# Mutating a minibinder against a Corynebacterium death-on-curing protein

The site on this death-on-curing family protein from Corynebacterium posed a mixed chemical problem. Its largely helical surface set aliphatic and aromatic side chains beside glutamates, aspartates and a few basic residues, so a binder had to cover nonpolar surface while leaving the charges paired or solvated.

Target sequence: MDIRQVFSLEVIKPLLEELGFVARDWGLVDAALQPPFSTFGGHEFYPDAFSKTAALISSIEDGHPFIDGNKRVGLYLATLMLKAHGLDSFRVPDDEFFDILCRSARGELDVGEIAALLRRHFPSTPGWS

Starting minibinder, 75 residues: RRRELREMKRALRRVYLRAKRAARDSDDTTTTTTTTTITTAAAKLMMIFLGVSPEEAEELFANRELFERALERLR

In silico complex, binder last:
Amino acid sequence: MDIRQVFSLEVIKPLLEELGFVARDWGLVDAALQPPFSTFGGHEFYPDAFSKTAALISSIEDGHPFIDGNKRVGLYLATLMLKAHGLDSFRVPDDEFFDILCRSARGELDVGEIAALLRRHFPSTPGWS
Amino acid sequence: RRRELREMKRALRRVYLRAKRAARDSDDTTTTTTTTTITTAAAKLMMIFLGVSPEEAEELFANRELFERALERLR
Repeated sequence: MDIRQVFSLEVIKPLLEELGFVARDWGLVDAALQPPFSTFGGHEFYPDAFSKTAALISSIEDGHPFIDGNKRVGLYLATLMLKAHGLDSFRVPDDEFFDILCRSARGELDVGEIAALLRRHFPSTPGWS
Repeated sequence: RRRELREMKRALRRVYLRAKRAARDSDDTTTTTTTTTITTAAAKLMMIFLGVSPEEAEELFANRELFERALERLR
């Protein structure tokens, strides 16, 4: 399964439109979807589920690609990224998830900090590193 | 977040149904354009959010009843 293809604009745009979100520019949304899959020297900059989810949250909240509801879009996309990696997003308490989104939107958290805050709710499972 | 889960399920179903209609209408119109496959392909990729394999995603797109069962179990 290629997670990058799942988080393409072709898949994400129709879903967000059905959820009622209005983009300032769908090109900005497309740009915001790219950083989680960035590579450096042929290697993913964000290789694991938590770092990818964190990069996605940071990208949406920093880019602000929607007229309104950027934090809620961040919640939906973060949830979908965790699900795409086989993780139960409900392990993250509602209030903490919202707090992460709000603090990210205020520029108070970097990608590494967001990843750590998410990761602590998912005890070691076989095969994770 | 139960409200967001309900809204997500509704949105997933609506996108699924639009993709099915688009695939059917493309078949019926007999136009020279056959470019609706992007919507079909996107809908199949969307099934990954239901926790299924790419092979299962093909089955869910083809069979609405299987899709609805998978959607019911989503959490």

All structures and binding outcomes here came from computational prediction, and none was measured. Each variant carried one mutation in the parent, the best binder so far, and replaced that parent only by outperforming it.

## 1. E4V

E4, in binder helix 1, formed a salt bridge with target R72 and lay against target L75 and Y76. Valine left predicted binding about the same. It kept the nonpolar contacts and reached target F90, perhaps offsetting the lost bridge and the hydrogen bonds that binder R1 also gave up.

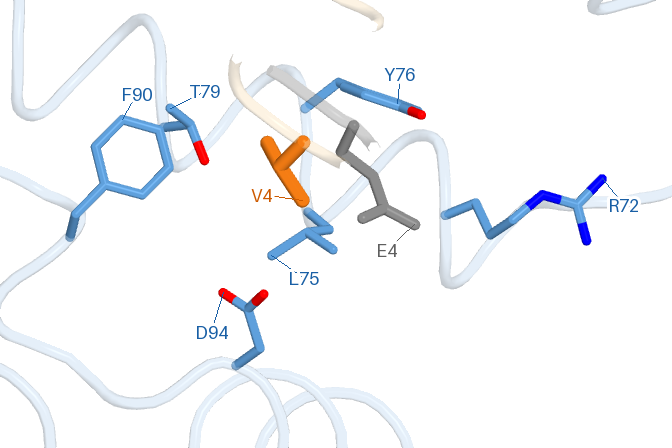
E4V beside target R72, L75, Y76 and F90, with the old side chain gray, the new one orange and target residues blue. Throughout, dashed lines are the polar contacts of just the one model drawn; the description keeps to bonds found in a majority of the models.

## 2. T35S

T35, in binder helix 2, had no consistent contact with the target. The serine variant matched the parent in silico. Serine found no partner either, so the missing methyl group probably lay outside the interface.

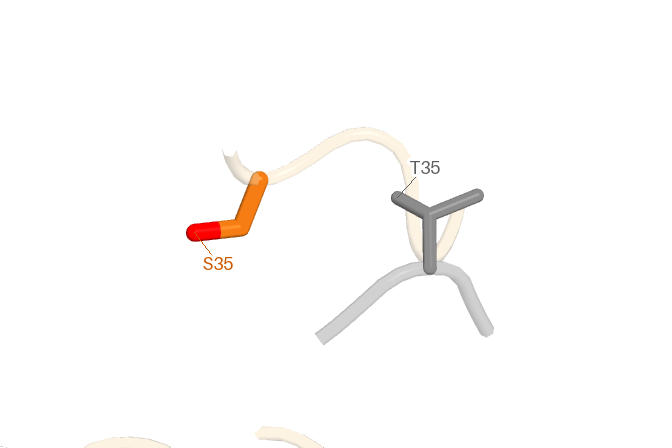
T35S, with the old binder laid onto the new pose and no target residue near enough to draw.

## 3. L12Y

L12, in binder helix 1, rested against target L15. With tyrosine, the modelled interaction got much weaker. The ring only grazed L15, and binder E4 lost its salt bridge to target R72. A bulkier, more rigid side chain probably fitted this spot poorly.

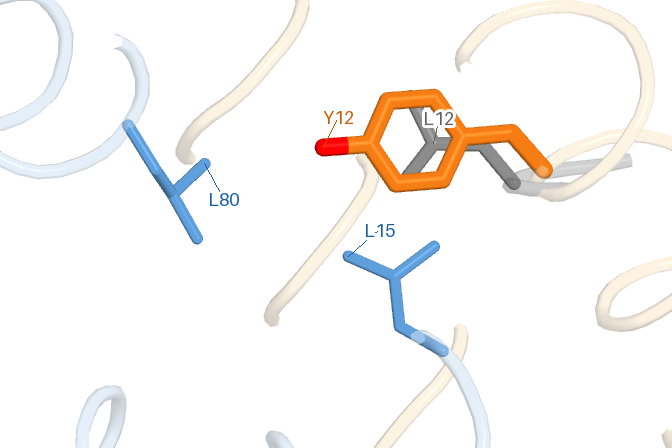
L12Y with target L15 and L80.

## 4. L12E

The same leucine, the neighbour of target L15, was changed to glutamate. This variant underperformed badly in silico and could not be placed reliably on the target. A charge beside a leucine was probably costly to bury, and both substitutions suggested a preference for a moderately sized aliphatic residue.

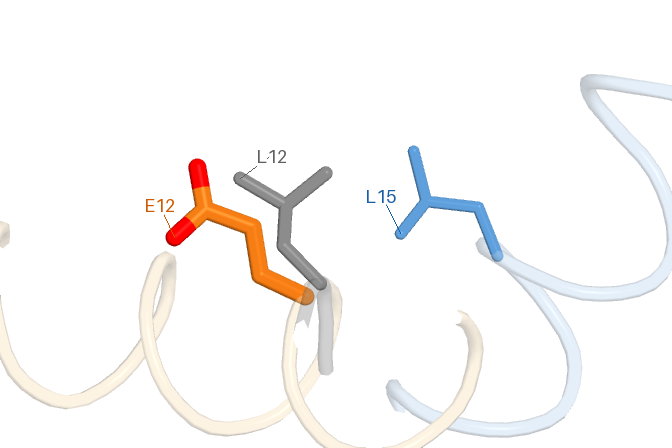
L12E laid onto the parent's pose, beside target L15.

## 5. F49L

F49, in binder helix 2, sat among target V6, F7, I12, L15 and L80. Leucine was predicted to weaken binding. It reached only V6 and L80, suggesting that the larger ring was better at spanning this hydrophobic patch.

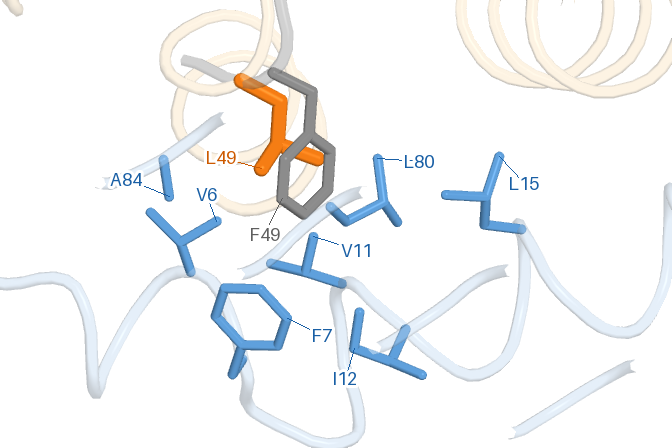
F49L among target V6, F7, I12, L15 and L80.

## 6. R18V

R18, in binder helix 1, made a salt bridge with target E18. The valine variant underperformed the parent in silico. Short and uncharged, valine only brushed E18, and the lost ion pair was the likely cost.

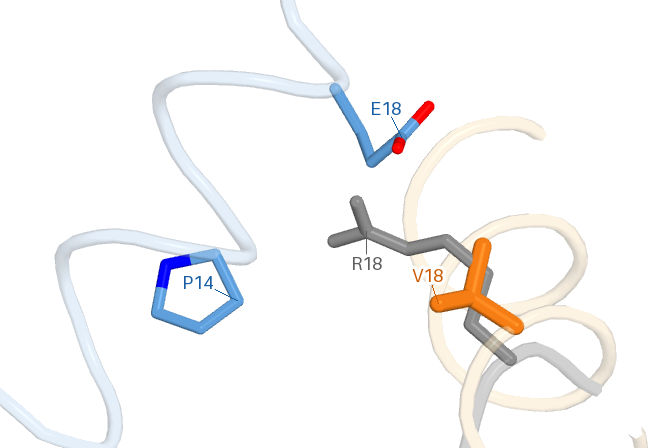
R18V near target P14 and E18.

## 7. R75G

The binder's last residue, R75, lay in a loop, pairing with target D88 and hydrogen-bonding through its backbone to target K83. Glycine made little difference to the modelled interaction. Both contacts disappeared, while binder A41 met target V11. Polar contacts at a flexible terminus may have contributed little.

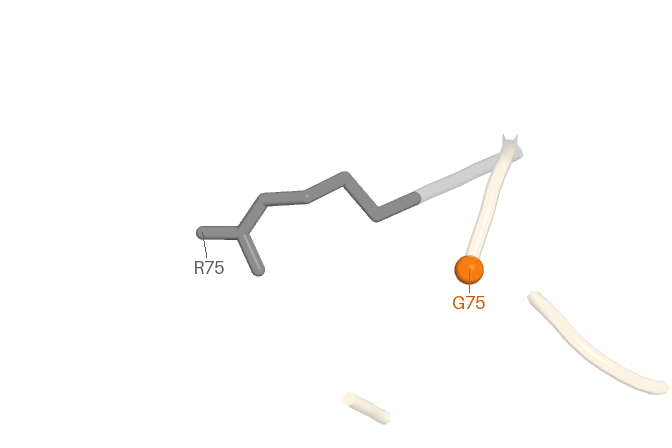
R75G, with the old binder superposed on the new pose and no target residue within drawing range.

## 8. R10Y

R10, in binder helix 1, only skimmed target E18. Predicted binding held steady with tyrosine. The ring made no lasting target contact, consistent with a position at the margin of the interface.

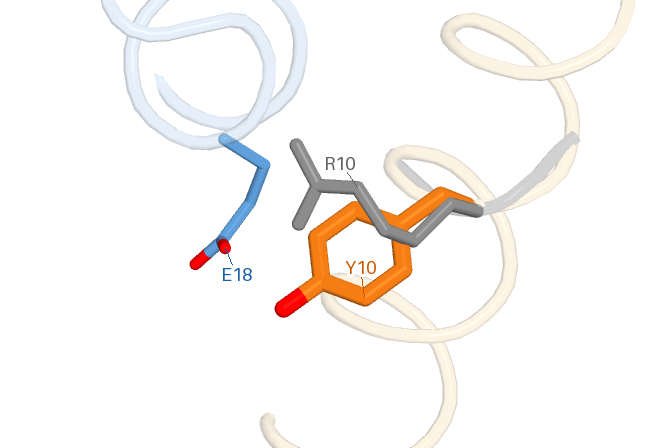
R10Y with target E18.

## 9. A11M

A11, in binder helix 1, was tucked against target E18 and L19. Methionine was predicted to weaken binding sharply, and no dependable bound arrangement emerged. The helices probably approached too closely here to admit a long side chain.

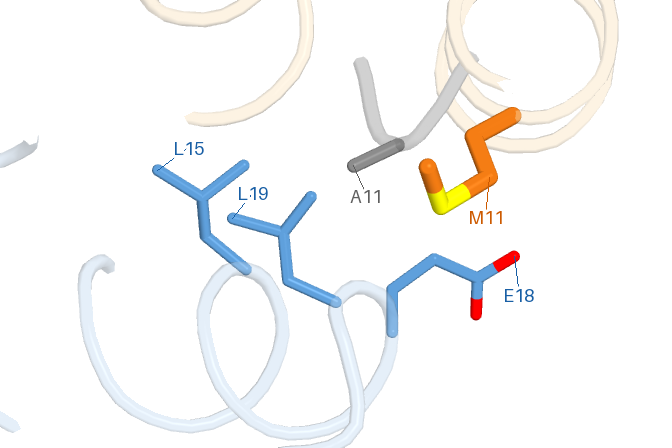
A11M beside target L15, E18 and L19.

## 10. E7T

E7, in binder helix 1, made glancing contact with target L19 and Y76. In silico, the threonine variant was on a par with the parent. Its contacts were equally faint, although binder E4 lost touch with target L75. The charge at position 7 seemed dispensable in this parent.

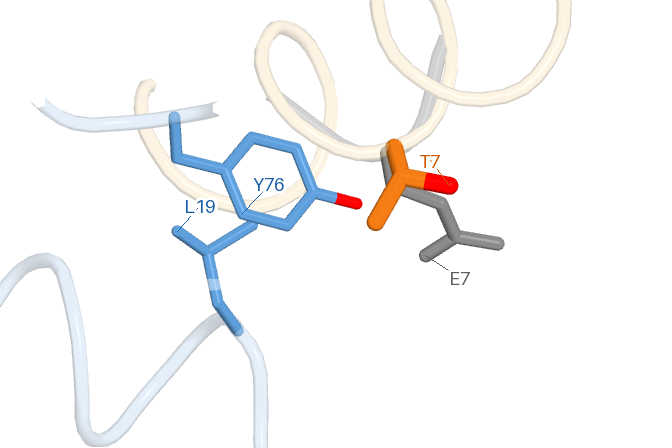
E7T near target L19 and Y76.

## 11. R10F

Binder R10, marginally in contact with target E18, was next replaced by phenylalanine. The modelled interaction was essentially unchanged. Like tyrosine, the ring found no steady partner. Binder E4 lost its bridge to target R72, but binder R3 no longer sat near that like charge, so the effects may have cancelled.

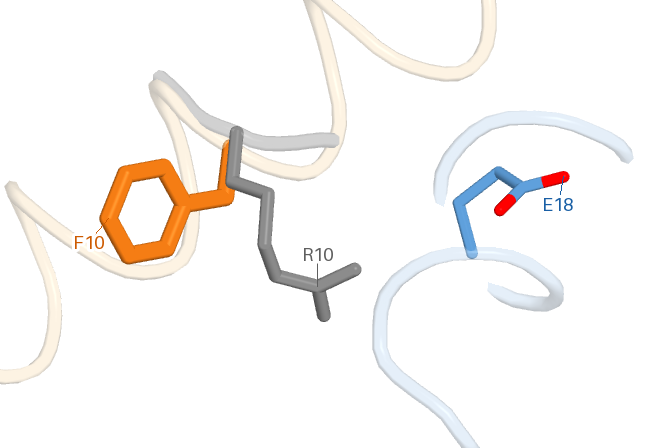
R10F with target E18.

## 12. E7N

Asparagine replaced binder E7 at the fringe of target L19 and Y76. The mutation was predicted to be about neutral for binding. The amide did hydrogen-bond to Y76, but an exposed hydrogen bond competes with water and may have added little.

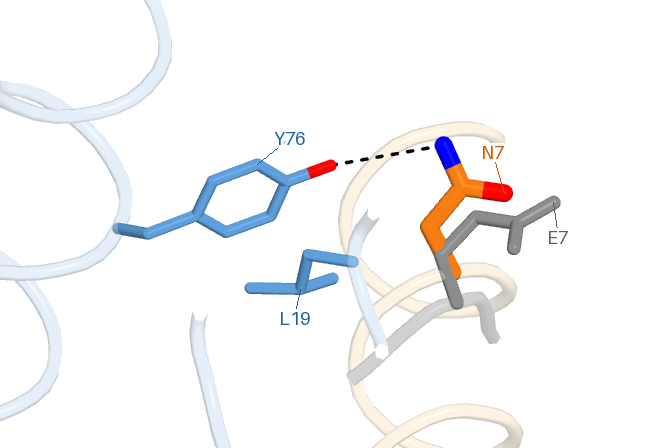
E7N near target L19 and Y76.

## 13. I48R

I48, in binder helix 2, leaned on target M1 and V6. Arginine made the modelled interaction far weaker, and the binder's placement became uncertain. A long, charged side chain was probably a poor match for these nonpolar neighbours.

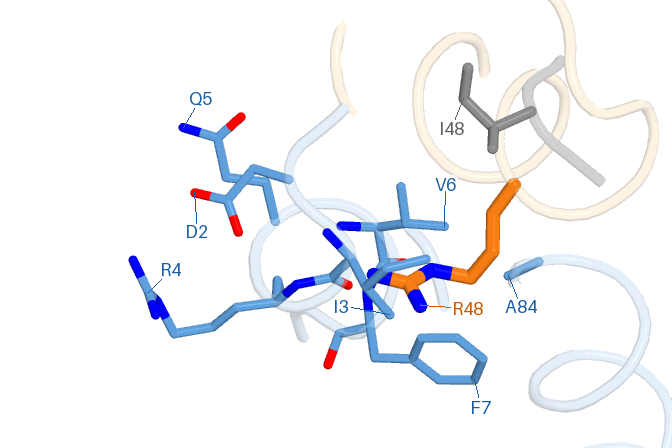
I48R laid onto the parent's pose, near target D2 through F7 and A84.

## 14. L5M

L5, in binder helix 1, touched target F90. The methionine variant performed much like the parent in silico. It kept F90 and added target T79, suggesting that either hydrophobic side chain served about equally well.

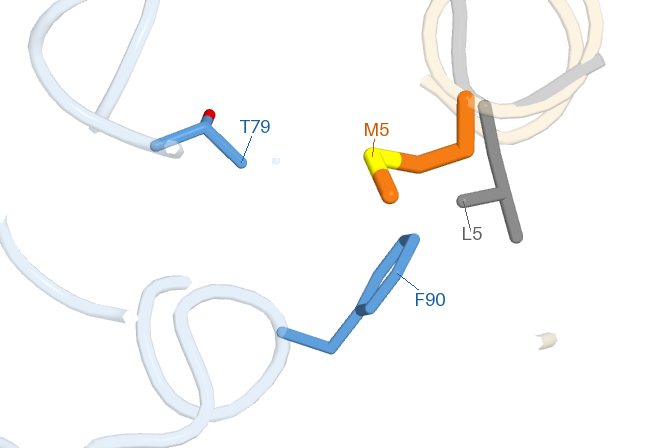
L5M with target T79 and F90.

## 15. V15S

V15, in binder helix 1, nestled against target P14, L15 and E18. Predicted binding weakened greatly with serine, and the complex could not be modelled with confidence. A small hydroxyl side chain probably could not replace valine's branched nonpolar surface.

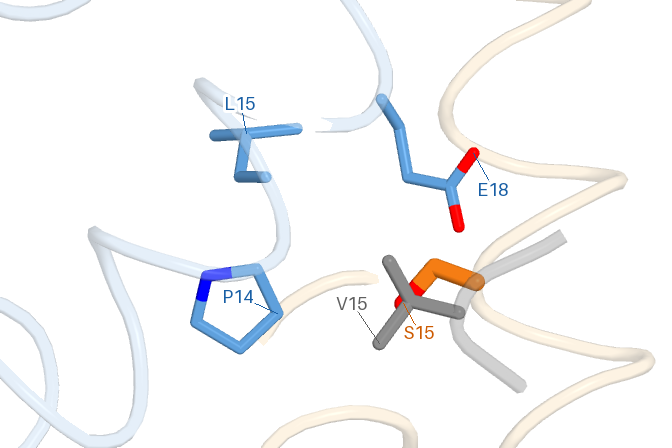
V15S beside target P14, L15 and E18.

## 16. I48V

Binder I48, in contact with target M1 and V6, was shortened to valine. This variant outperformed the parent in silico and became the new parent. V48 kept those contacts and added target L80, K83 and A84. Removing a carbon while staying nonpolar, unlike arginine, may have let helix 2 settle more snugly.

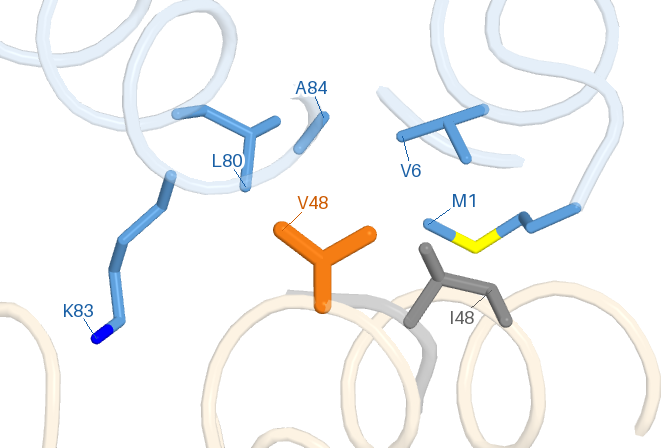
I48V among target M1, V6, L80, K83 and A84.

## 17. M8V

In the parent carrying I48V, M8 of binder helix 1 lay across target L15, L19 and Y76. With valine the modelled interaction got stronger, and the mutation was kept. V8 touched only Y76, binder L5 lost target F90, and the backbone of binder R75 regained its hydrogen bond to target K83. These contacts did not clearly explain the gain.

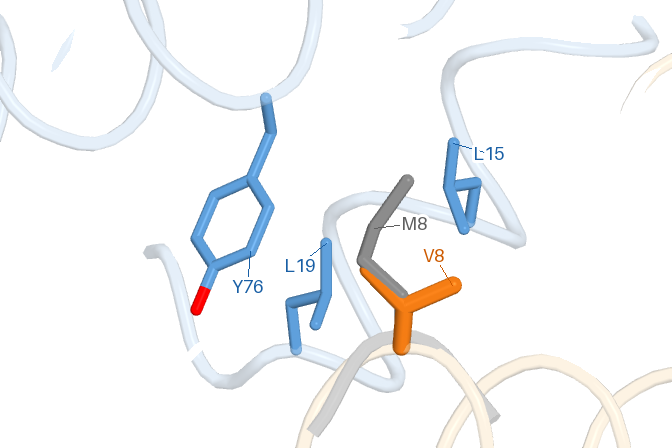
M8V with target L15, L19 and Y76.

## The final design and what the predictions favored

The best design combined I48V and M8V. It outperformed the starting binder in silico, and its interface was predicted with confidence.

Final sequence: RRRELREVKRALRRVYLRAKRAARDSDDTTTTTTTTTITTAAAKLMMVFLGVSPEEAEELFANRELFERALERLR

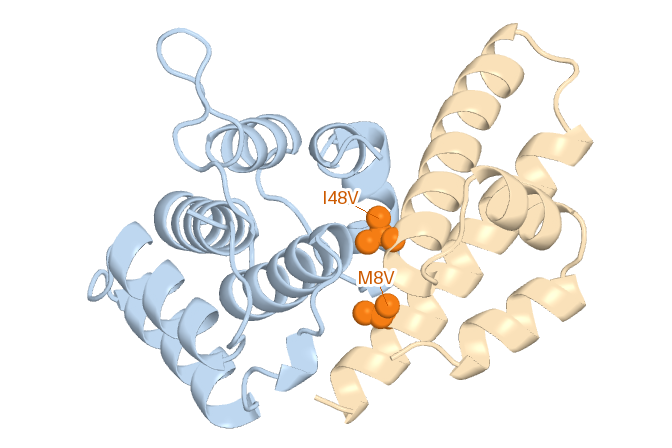
The final complex, with the target pale blue, the binder pale orange and the M8V and I48V side chains as orange spheres.

The predictions favored a nonpolar core with closely matched side-chain sizes. On binder helix 1, that meant a small alanine at 11 against target E18 and L19, valine at 15 against target P14 and E18, and valine at 8 against target Y76. Leucine was preferred at 12, although it made no steady target contact in the final model. On helix 2, valine at 48 and the large ring of F49 together covered target M1, V6, L15, L80, K83 and A84.

Around that core, the models favored a positive side chain at binder position 18, which finally paired with target E17 and E18. Binder R1, R14 and L45 also contacted the target but were never varied. Binder positions 4, 5, 7, 10, 35 and 75 tolerated the mutations tried without a predicted gain. The changes to avoid, by these predictions, were charge at 12 or 48, added bulk at 11 or 12, a small polar residue at 15, and loss of the ring at 49 or the positive charge at 18.